The target is the polymerase nucleotidyl transferase domain-containing protein.

Target sequence: MPVRSLNSSVLKWPDKEAAVLSLLEWTKEIVKNRDDIVKVGYFGSYARGDWGVGSDLDIIVIVKKSEIPFDKRSAEWDTEGISVPVDLLVYTEEEYENMKTSNSGFCRAIEKEVEWIYPY

Starting nanobody, numbered sequentially along the chain: QVQLVESGGGLVQAGGSLRLACIASGRISSNFAMAWFRQAPGKEREFVAAITLRDGSTYYGESVKGRFTISRDNAKNTVYLQMNRLKPEDTAVYFCAAAFAIPGLSFTEELAVFWGQGTQVTVSS

A model of the two together, with the target as the first chain:
């Protein structure tokens, strides 16, 4: 829920700084507790700079391997600490490399936009 | 493990100059900037200057713009802060940091991942 300002009854949506800082803190916690994280980044409106009120933070995580089907992976991840709604994609390293080889329009968009924040 | 070591601090009269150096050991991603922050007694840590590792773009806090210059020597993995026309209000512990360079965001201490131990700069009247 957006933070209400002290001087107004208008709902306050977190700015990009708040959203990205919450992602950085989230990333520190997941890499501390797991050794299978290859990369973490964000893309979409926050990376392009055209985010606004109601924008989801588009997060991509690359892991070494997963036994969970792609369409079920995001549900295993607790993103509650991130200050805006999250749209999470989790790829294995093999899946992501295969997608890059296919040179799909989606992959090209991600590679153009993504801001990787891990590895450091 | 990245380690950052500052040097070059000391005592100088107002109007004088100092050059700080920050030597980095270890790998630092090009998504970072090397930055200087400072903290005066009783005050919060403030941004001083940064230089991005990807393209060498420089950024300055308003209180030092025009007086301080940040530069980088890639061969020595070293970042410098040239401080000219020093004022007593520049007195602080100066910290080197590696901070995320996020498009559209100002540099704050929350973006810093690696910190040096700091070097004292004292500017006397």
């Amino acid at each position: 829920m957006p933070v209400r300002s002290l001087n107004s009854s208008v709902l306050k949506w977190p700015d990009k700084e708040a959203a990205v800082l919450s992602l950085l803190e989230w990333t520190k916690e997941i890499v501390k507790n797991r050794d299978d994280i290859v990369k973490v980044g964000y893309f979409g409106s926050y990376a392009r700079g055209d985010w606004g009120v109601g924008s989801d933070l588009d997060i991509i995580v690359i892991v070494k391997k997963s036994e969970i089907p792609f369409d079920k992976r995001s549900a295993e991840w607790d993103t509650e600490g991130i200050s805006v709604p999250v749209d999470l994609l989790v790829y294995t390293e093999e899946e992501y490399e295969n997608m890059k080889t296919s040179n799909s329009g989606f992959c090209r968009a991600i590679e153009k936009e993504v801001e990787w924040i891990y590895p450091y | 493990q990245v380690q950052l070591v500052e040097s070059g601090g000391g005592l100088v009269q107002a109007g004088g100059s100092l050059r700080l150096a920050c030597i980095a050991s270890g790998r630092i991603s090009s998504n970072f900037a090397m930055a200087w922050f400072r903290q005066a007694p009783g005050k919060e840590r403030e941004f001083v200057a940064a230089i991005t590792l990807r393209d060498g773009s420089t950024y300055y806090g308003e209180s030092v713009k025009g007086r301080f210059t940040i530069s980088r020597d890639n061969a020595k993995n070293t970042v410098y802060l040239q401080m000219n026309r020093l004022k007593p209000e520049d007195t602080a512990v100066y910290f080197c940091a590696a901070a995320f360079a996020i498009p559209g965001l100002s540099f704050t201490e929350e973006l810093a991942v690696f910190w040096g131990q700091g070097t004292q700069v004292t500017v006397s009247s």

All structures and changes in binding described here are computed predictions, and none has been checked by experiment.

## Design 1: p.Ile102Pro

The binder's Ile102, in CDR3, rests against Val20 on a target helix. Swap in p.Ile102Pro and the nanobody ends up a stronger binder in the prediction.

The proline only grazes the target's Tyr42 and Glu115, but its neighbours rearrange. Binder Phe100 trades target Leu24 and Tyr120 for Val20 and Tyr42, and binder Leu105 also reaches Val20. Proline restricts the backbone, so it may favor a loop shape that seats these hydrophobic side chains better. This design becomes the template, the best so far and the base for further mutations.

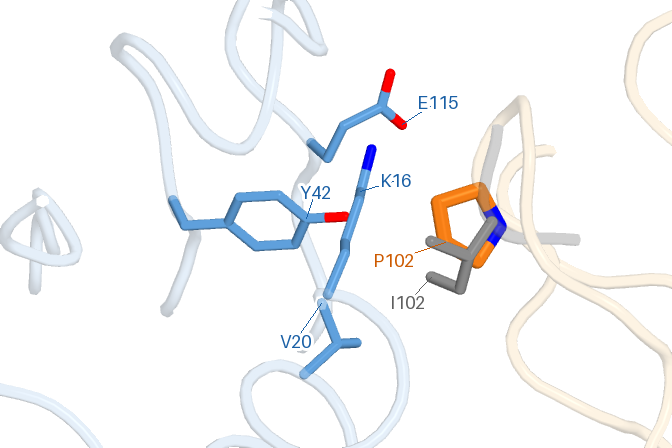
The p.Ile102Pro site, with the old side chain gray, the new one orange, and target Lys16, Val20, Tyr42 and Glu115 blue. Throughout, dashed lines are the polar contacts of just the one model drawn; a bond that most other predictions lack is treated as absent in the text.

## Design 2: p.Phe100Tyr

Binder Phe100, also in CDR3, now packs against the target's Val20, Tyr42 and Ile117, and p.Phe100Tyr adds a hydroxyl to its ring. It would seem that this leaves predicted affinity far lower.

The variant has no reliable docked structure, so its contacts are unknown. A hydroxyl in this largely nonpolar patch may lack either room or a hydrogen-bond partner. The template keeps Phe100.

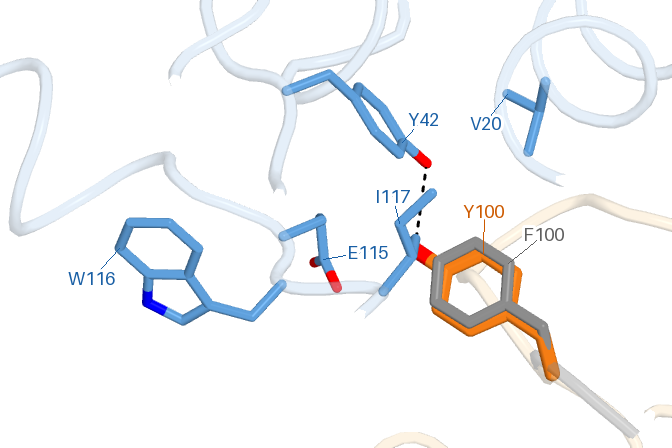
Close-up of p.Phe100Tyr with target Val20, Tyr42 and Ile117.

## Design 3: p.Glu110Arg

Glu110 in the binder's CDR3 lies against target Leu21, and p.Glu110Arg reverses its charge. The variant is a keeper, predicted to bind better.

Arg110 still packs on Leu21, while binder Thr108 loses its hydrogen bond to target Glu17. The contacts alone don't explain the gain. Possibly a positive charge suits a stretch of target carrying Asp15, Glu17 and Glu25, although no salt bridge appears. Arg110 joins the template.

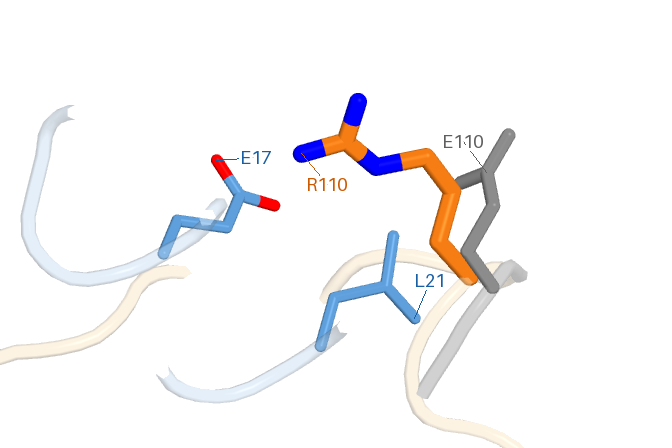
Close-up of p.Glu110Arg with target Glu17 and Leu21.

## Design 4: p.Phe100Tyr with Arg110 present

The same p.Phe100Tyr mutation goes into the updated template, where Phe100 still touches target Val20, Tyr42 and Ile117. Predicted affinity goes down sharply.

Again the model cannot place the binder with confidence. The charge reversal at position 110 apparently does nothing to accommodate the hydroxyl, and Phe100 stays.

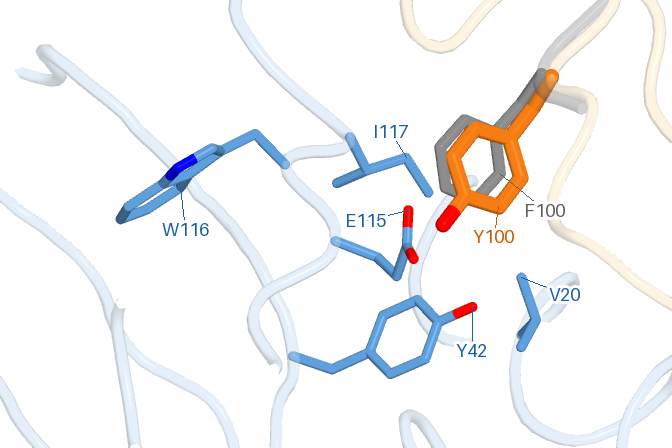
The p.Phe100Tyr variant laid onto the template's pose, with target Val20, Tyr42 and Ile117.

## Design 5: p.Phe32Tyr

Over in CDR1, binder Phe32 packs against Tyr120, the target's last residue. Put in p.Phe32Tyr and the computed result is a stronger binder.

Tyr32 keeps that packing and adds a hydrogen bond to the backbone of target Ile117, while binder Pro102 settles against target Glu115. The likely difference from position 100 is that here the hydroxyl finds a partner without displacing the ring. The mutation is carried forward.

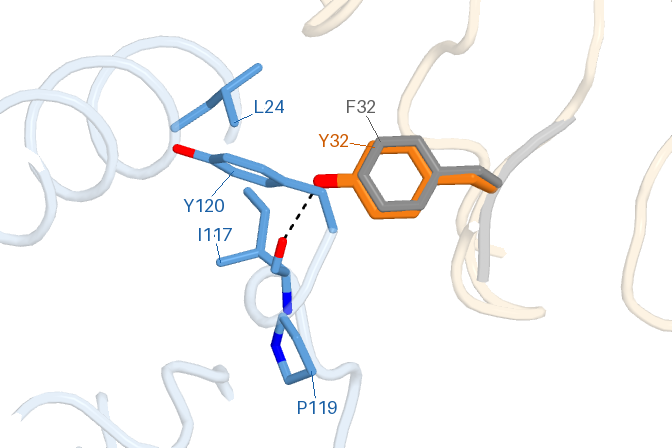
Close-up of p.Phe32Tyr with target Ile117, Pro119 and Tyr120.

## Design 6: p.Leu111Trp

The binder's Leu111, in CDR3, sits against Leu21 and Leu24 on the target helix. It would seem that p.Leu111Trp leaves modelled affinity much lower.

No dependable pose emerges. Tryptophan is hydrophobic too, but its broad, rigid rings are probably too large for a spot where leucine fits against the helix. Leu111 is retained.

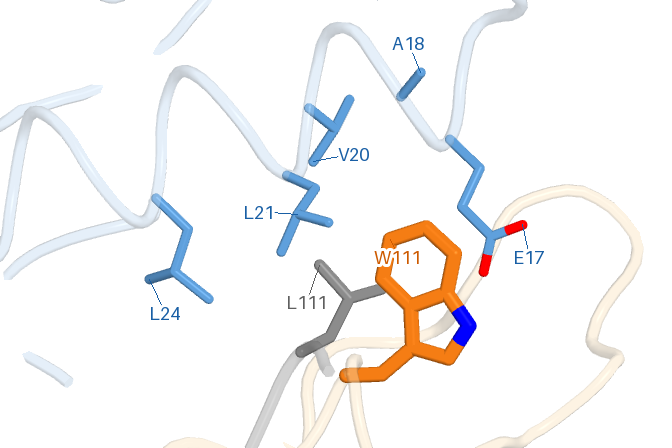
The p.Leu111Trp variant overlaid on the template's pose, with target Val20, Leu21 and Leu24.

## Design 7: p.Tyr32Arg

Binder Tyr32 hydrogen-bonds to the target's Ile117 backbone and packs on Tyr120. The p.Tyr32Arg variant is one to drop, as it is predicted to bind far worse.

Its position on the target is uncertain. Arginine can donate hydrogen bonds, but a flexible, charged chain is presumably a poor replacement for an aromatic ring against Tyr120.

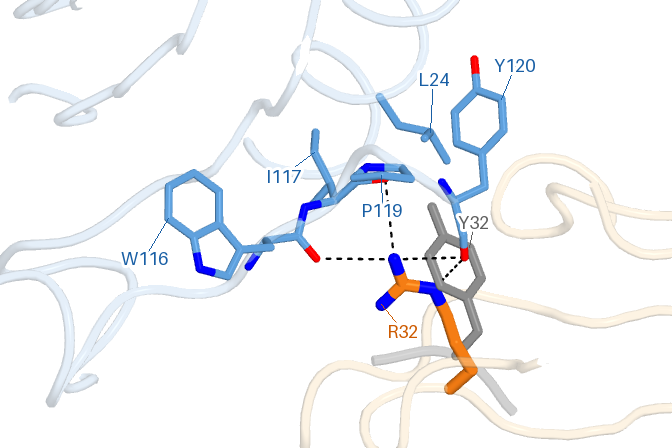
Close-up of p.Tyr32Arg with target Ile117, Pro119 and Tyr120.

## Design 8: p.Arg54Lys

In the template, Arg54 of the binder's CDR2 forms a salt bridge with target Glu115. Predicted affinity for the p.Arg54Lys variant stays about the same.

Lys54 keeps the positive charge but makes no lasting contact with the target. That suggests the bridge contributes little, as is common for ion pairs exposed to water. With nothing gained, the template keeps Arg54.

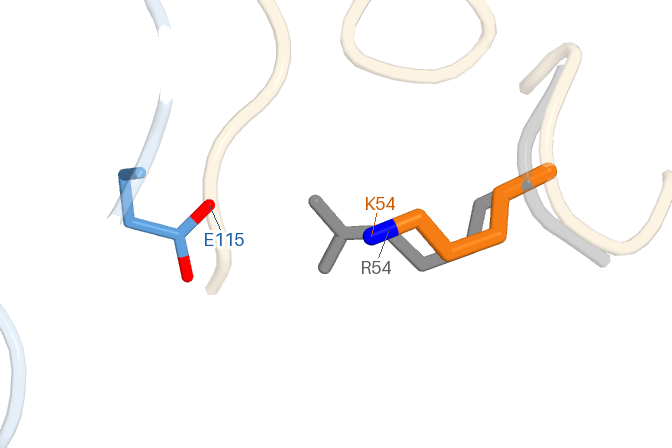
Close-up of p.Arg54Lys with target Glu115.

## Design 9: p.Phe100Met

This mutation replaces the binder ring that contacts target Val20, Tyr42 and Ile117 with a flexible, nonpolar chain. Swap in p.Phe100Met and the model gives a much weaker binder.

The complex is too uncertain to read contacts from. Taken with the tyrosine results, this suggests that the site needs phenylalanine's flat shape as well as its nonpolar character. The template is unchanged.

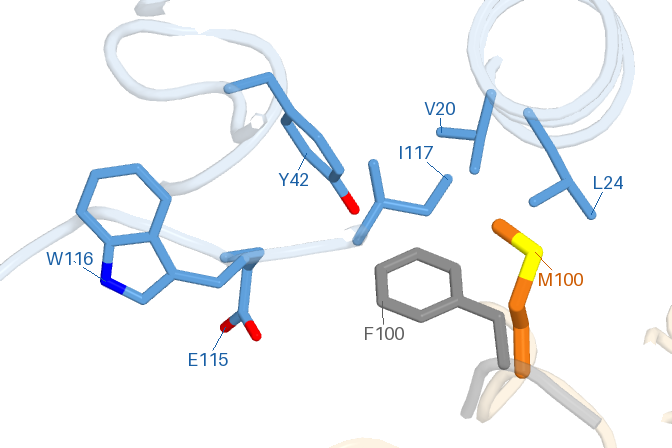
The p.Phe100Met variant superimposed on the template's pose, with target Val20, Tyr42 and Ile117.

## Design 10: p.Phe100Arg

Here p.Phe100Arg offers a long, positively charged binder side chain to the same Val20, Tyr42 and Ile117 patch. It would seem to leave computed affinity far lower.

There is no trustworthy binding mode. Target Glu115 is nearby, but any attraction to it probably cannot pay for losing the ring and burying a charge. Phe100 remains.

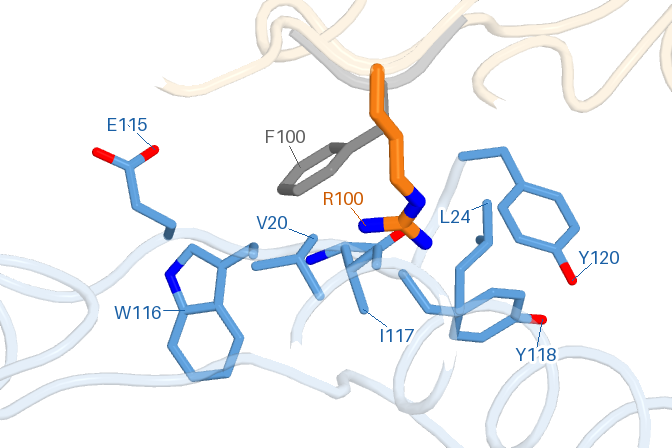
The p.Phe100Arg variant laid onto the template's pose, with target Val20, Glu115 and Ile117.

## Design 11: p.Phe114Leu

Phe114, at the end of the binder's CDR3, is another ring packed on target Tyr120. The p.Phe114Leu variant is also dropped, with weaker binding predicted.

Leu114 makes only glancing contact with Tyr120. Target Leu24 meanwhile loses binder Val113 and picks up binder Phe100. The smaller side chain likely covers too little of Tyr120, though the penalty is milder than those at position 100.

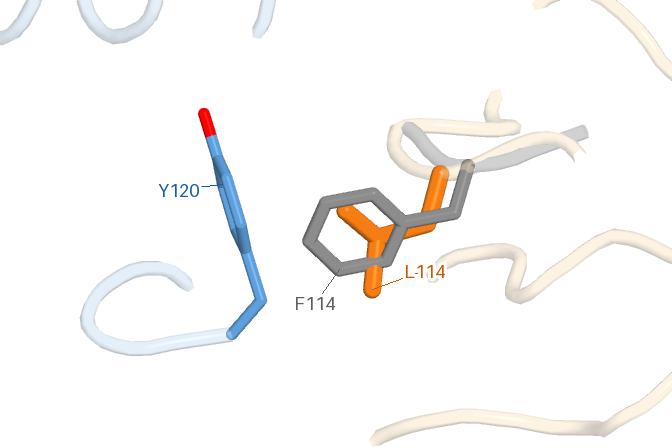
Close-up of p.Phe114Leu with target Tyr120.

## Design 12: p.Tyr32Ile

The p.Tyr32Ile mutation puts a branched, nonpolar side chain where binder Tyr32 meets the target's Ile117 backbone and Tyr120. Predicted affinity falls steeply.

The model settles on no convincing complex. Isoleucine cannot make the side-chain hydrogen bond, but neither could the tolerated Phe32, so the missing ring is the likelier problem. Tyr32 stays.

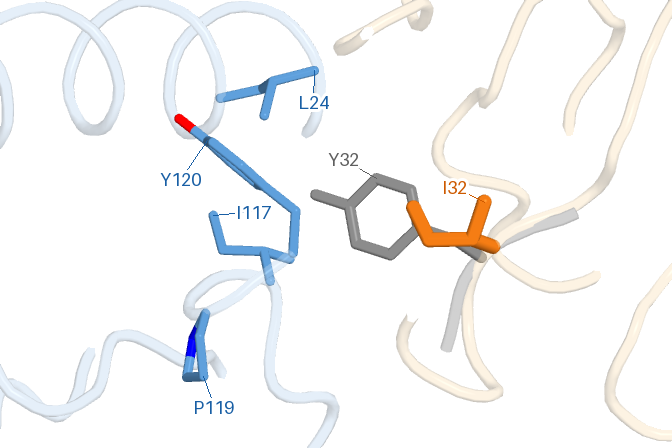
Close-up of p.Tyr32Ile with target Ile117, Pro119 and Tyr120.

## Design 13: p.Phe100Glu

Now a negative charge replaces the binder's Phe100 against target Val20, Tyr42 and Ile117. With p.Phe100Glu swapped in, the nanobody is expected to be a far weaker binder.

Once more the docking is unreliable. A carboxylate is costly to strip of water and supplies none of the ring's packing, and target Glu115 may repel it as well. The mutation is discarded.

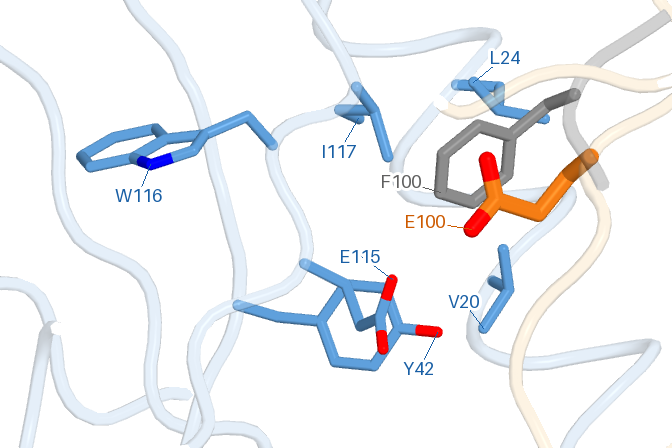
Close-up of p.Phe100Glu with target Val20, Tyr42, Glu115 and Ile117.

## Design 14: p.Val113Tyr

Binder Val113, in CDR3, touches the target's Leu24, Lys28 and Tyr120. It would seem that p.Val113Tyr leaves predicted affinity much lower.

Tyr113 packs on target Leu21, Glu25 and Lys28 and hydrogen-bonds to Glu25. Elsewhere, binder Val2 reaches target Tyr120, Thr108 meets Glu17, and Arg110 forms a salt bridge with Asp15. In exchange, binder Arg54 loses its bridge to Glu115, Pro103 its backbone hydrogen bond to Lys16, and Leu105 its packing on Glu17.

The bulky ring appears to shift the whole binder into a poorer fit, which the new contacts do not make up for. The template keeps Val113.

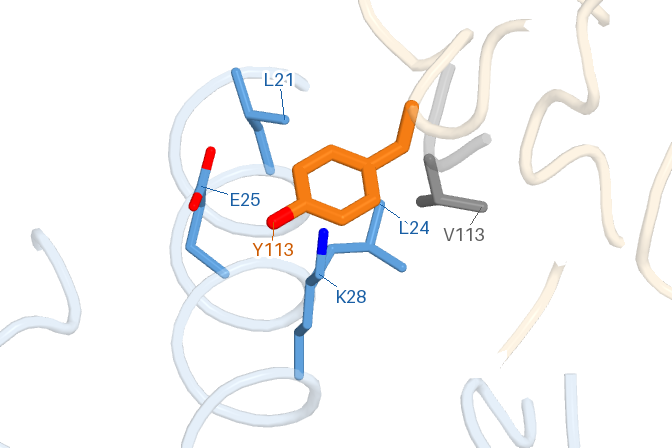
Close-up of p.Val113Tyr with the template laid onto the new pose, showing target Leu21, Leu24, Glu25 and Lys28.

## Design 15: p.Asn31Tyr

Asn31 in the binder's CDR1 hydrogen-bonds to the backbone of target Trp116. The p.Asn31Tyr variant is a keeper, with stronger binding predicted.

Tyr31 gives up that bond and packs against Glu115 and Trp116 on the target strand. Binder Leu111 also loses contact with target Leu24, and binder Ala112 loses a backbone hydrogen bond to target Lys28. The broad ring surface against the strand presumably outweighs these losses. Tyr31 enters the template.

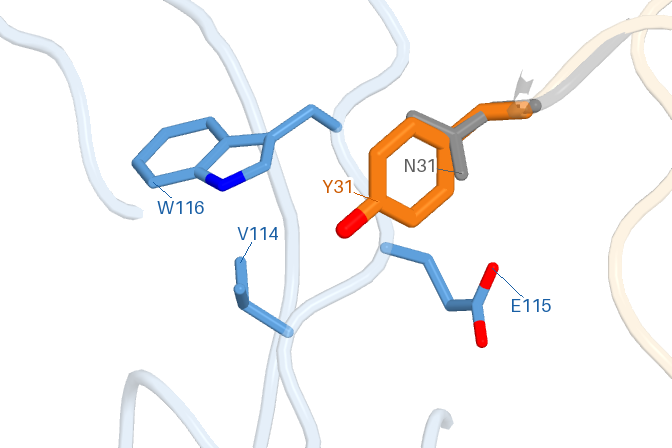
Close-up of p.Asn31Tyr with target Val114, Glu115 and Trp116.

## Design 16: p.Ser29Ile

Binder Ser29, in CDR1, packs against target Tyr120, and their backbones share a hydrogen bond. Predicted affinity for the p.Ser29Ile variant goes down a long way.

No clear pose is found. Although the hydrogen bond uses the main chain, a bulky, branched side chain could prevent the close approach it needs or distort the loop. Ser29 is kept.

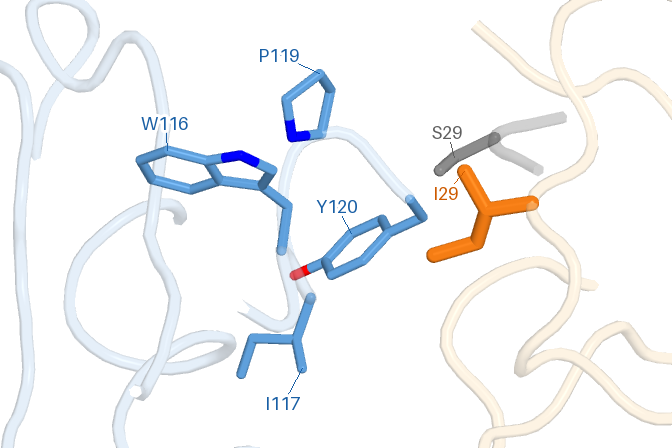
Close-up of p.Ser29Ile with target Pro119 and Tyr120.

## Design 17: p.Tyr32Glu

This mutation places an acid where binder Tyr32 bonds to the target's Ile117 backbone and leans on Tyr120. Swap in p.Tyr32Glu and the prediction is a much weaker binder.

The binder's placement is again unresolved. Like arginine and isoleucine, glutamate lacks the aromatic ring this position seems to need, and it cannot ordinarily donate a hydrogen bond. The template stands.

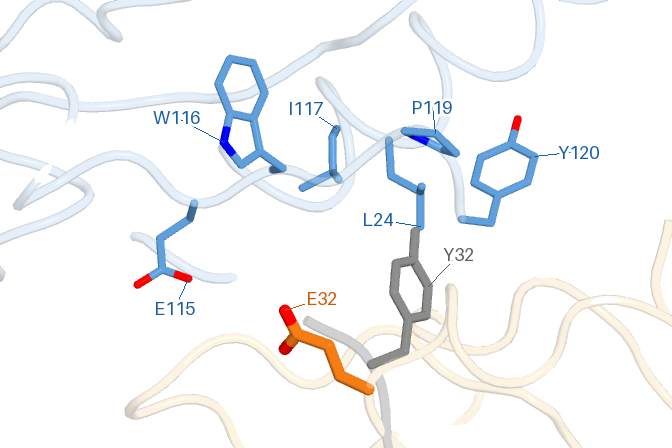
Close-up of p.Tyr32Glu with target Ile117, Pro119 and Tyr120.

## The overall best

Design 15, p.Asn31Tyr/p.Phe32Tyr/p.Ile102Pro/p.Glu110Arg, is predicted to bind far better than the starting nanobody, and its interface is modelled with confidence.

Its sequence: QVQLVESGGGLVQAGGSLRLACIASGRISSYYAMAWFRQAPGKEREFVAAITLRDGSTYYGESVKGRFTISRDNAKNTVYLQMNRLKPEDTAVYFCAAAFAPPGLSFTERLAVFWGQGTQVTVSS

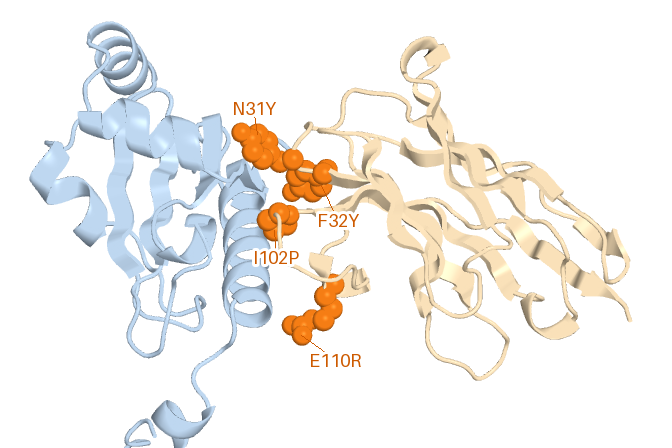
The whole final complex, with the target pale blue, the binder pale orange and the side chains that differ from the start as orange spheres.

## What the target wants

The predictions favor aromatic rings along the target's C-terminal stretch. These are binder Tyr31 against Glu115 and Trp116, Tyr32 bonded to the Ile117 backbone and packed on Tyr120, and Phe114 also on Tyr120. Small Ser29 completes the cluster with a backbone hydrogen bond to Tyr120.

In CDR3 they favor phenylalanine at 100, against target Val20, Tyr42 and Ile117, and proline at 102. Binder Pro103 bonds to Lys16 through its backbone, while Leu105, Leu111 and Val113 cover the target helix with modest nonpolar side chains. Arginine is preferred to glutamate at 110, and the salt bridge from position 54 looks dispensable.

On these predictions, avoid a hydroxyl, a charge or a flexible chain at binder position 100, nonaromatic residues at 32 and 114, and extra bulk at 29, 111 and 113.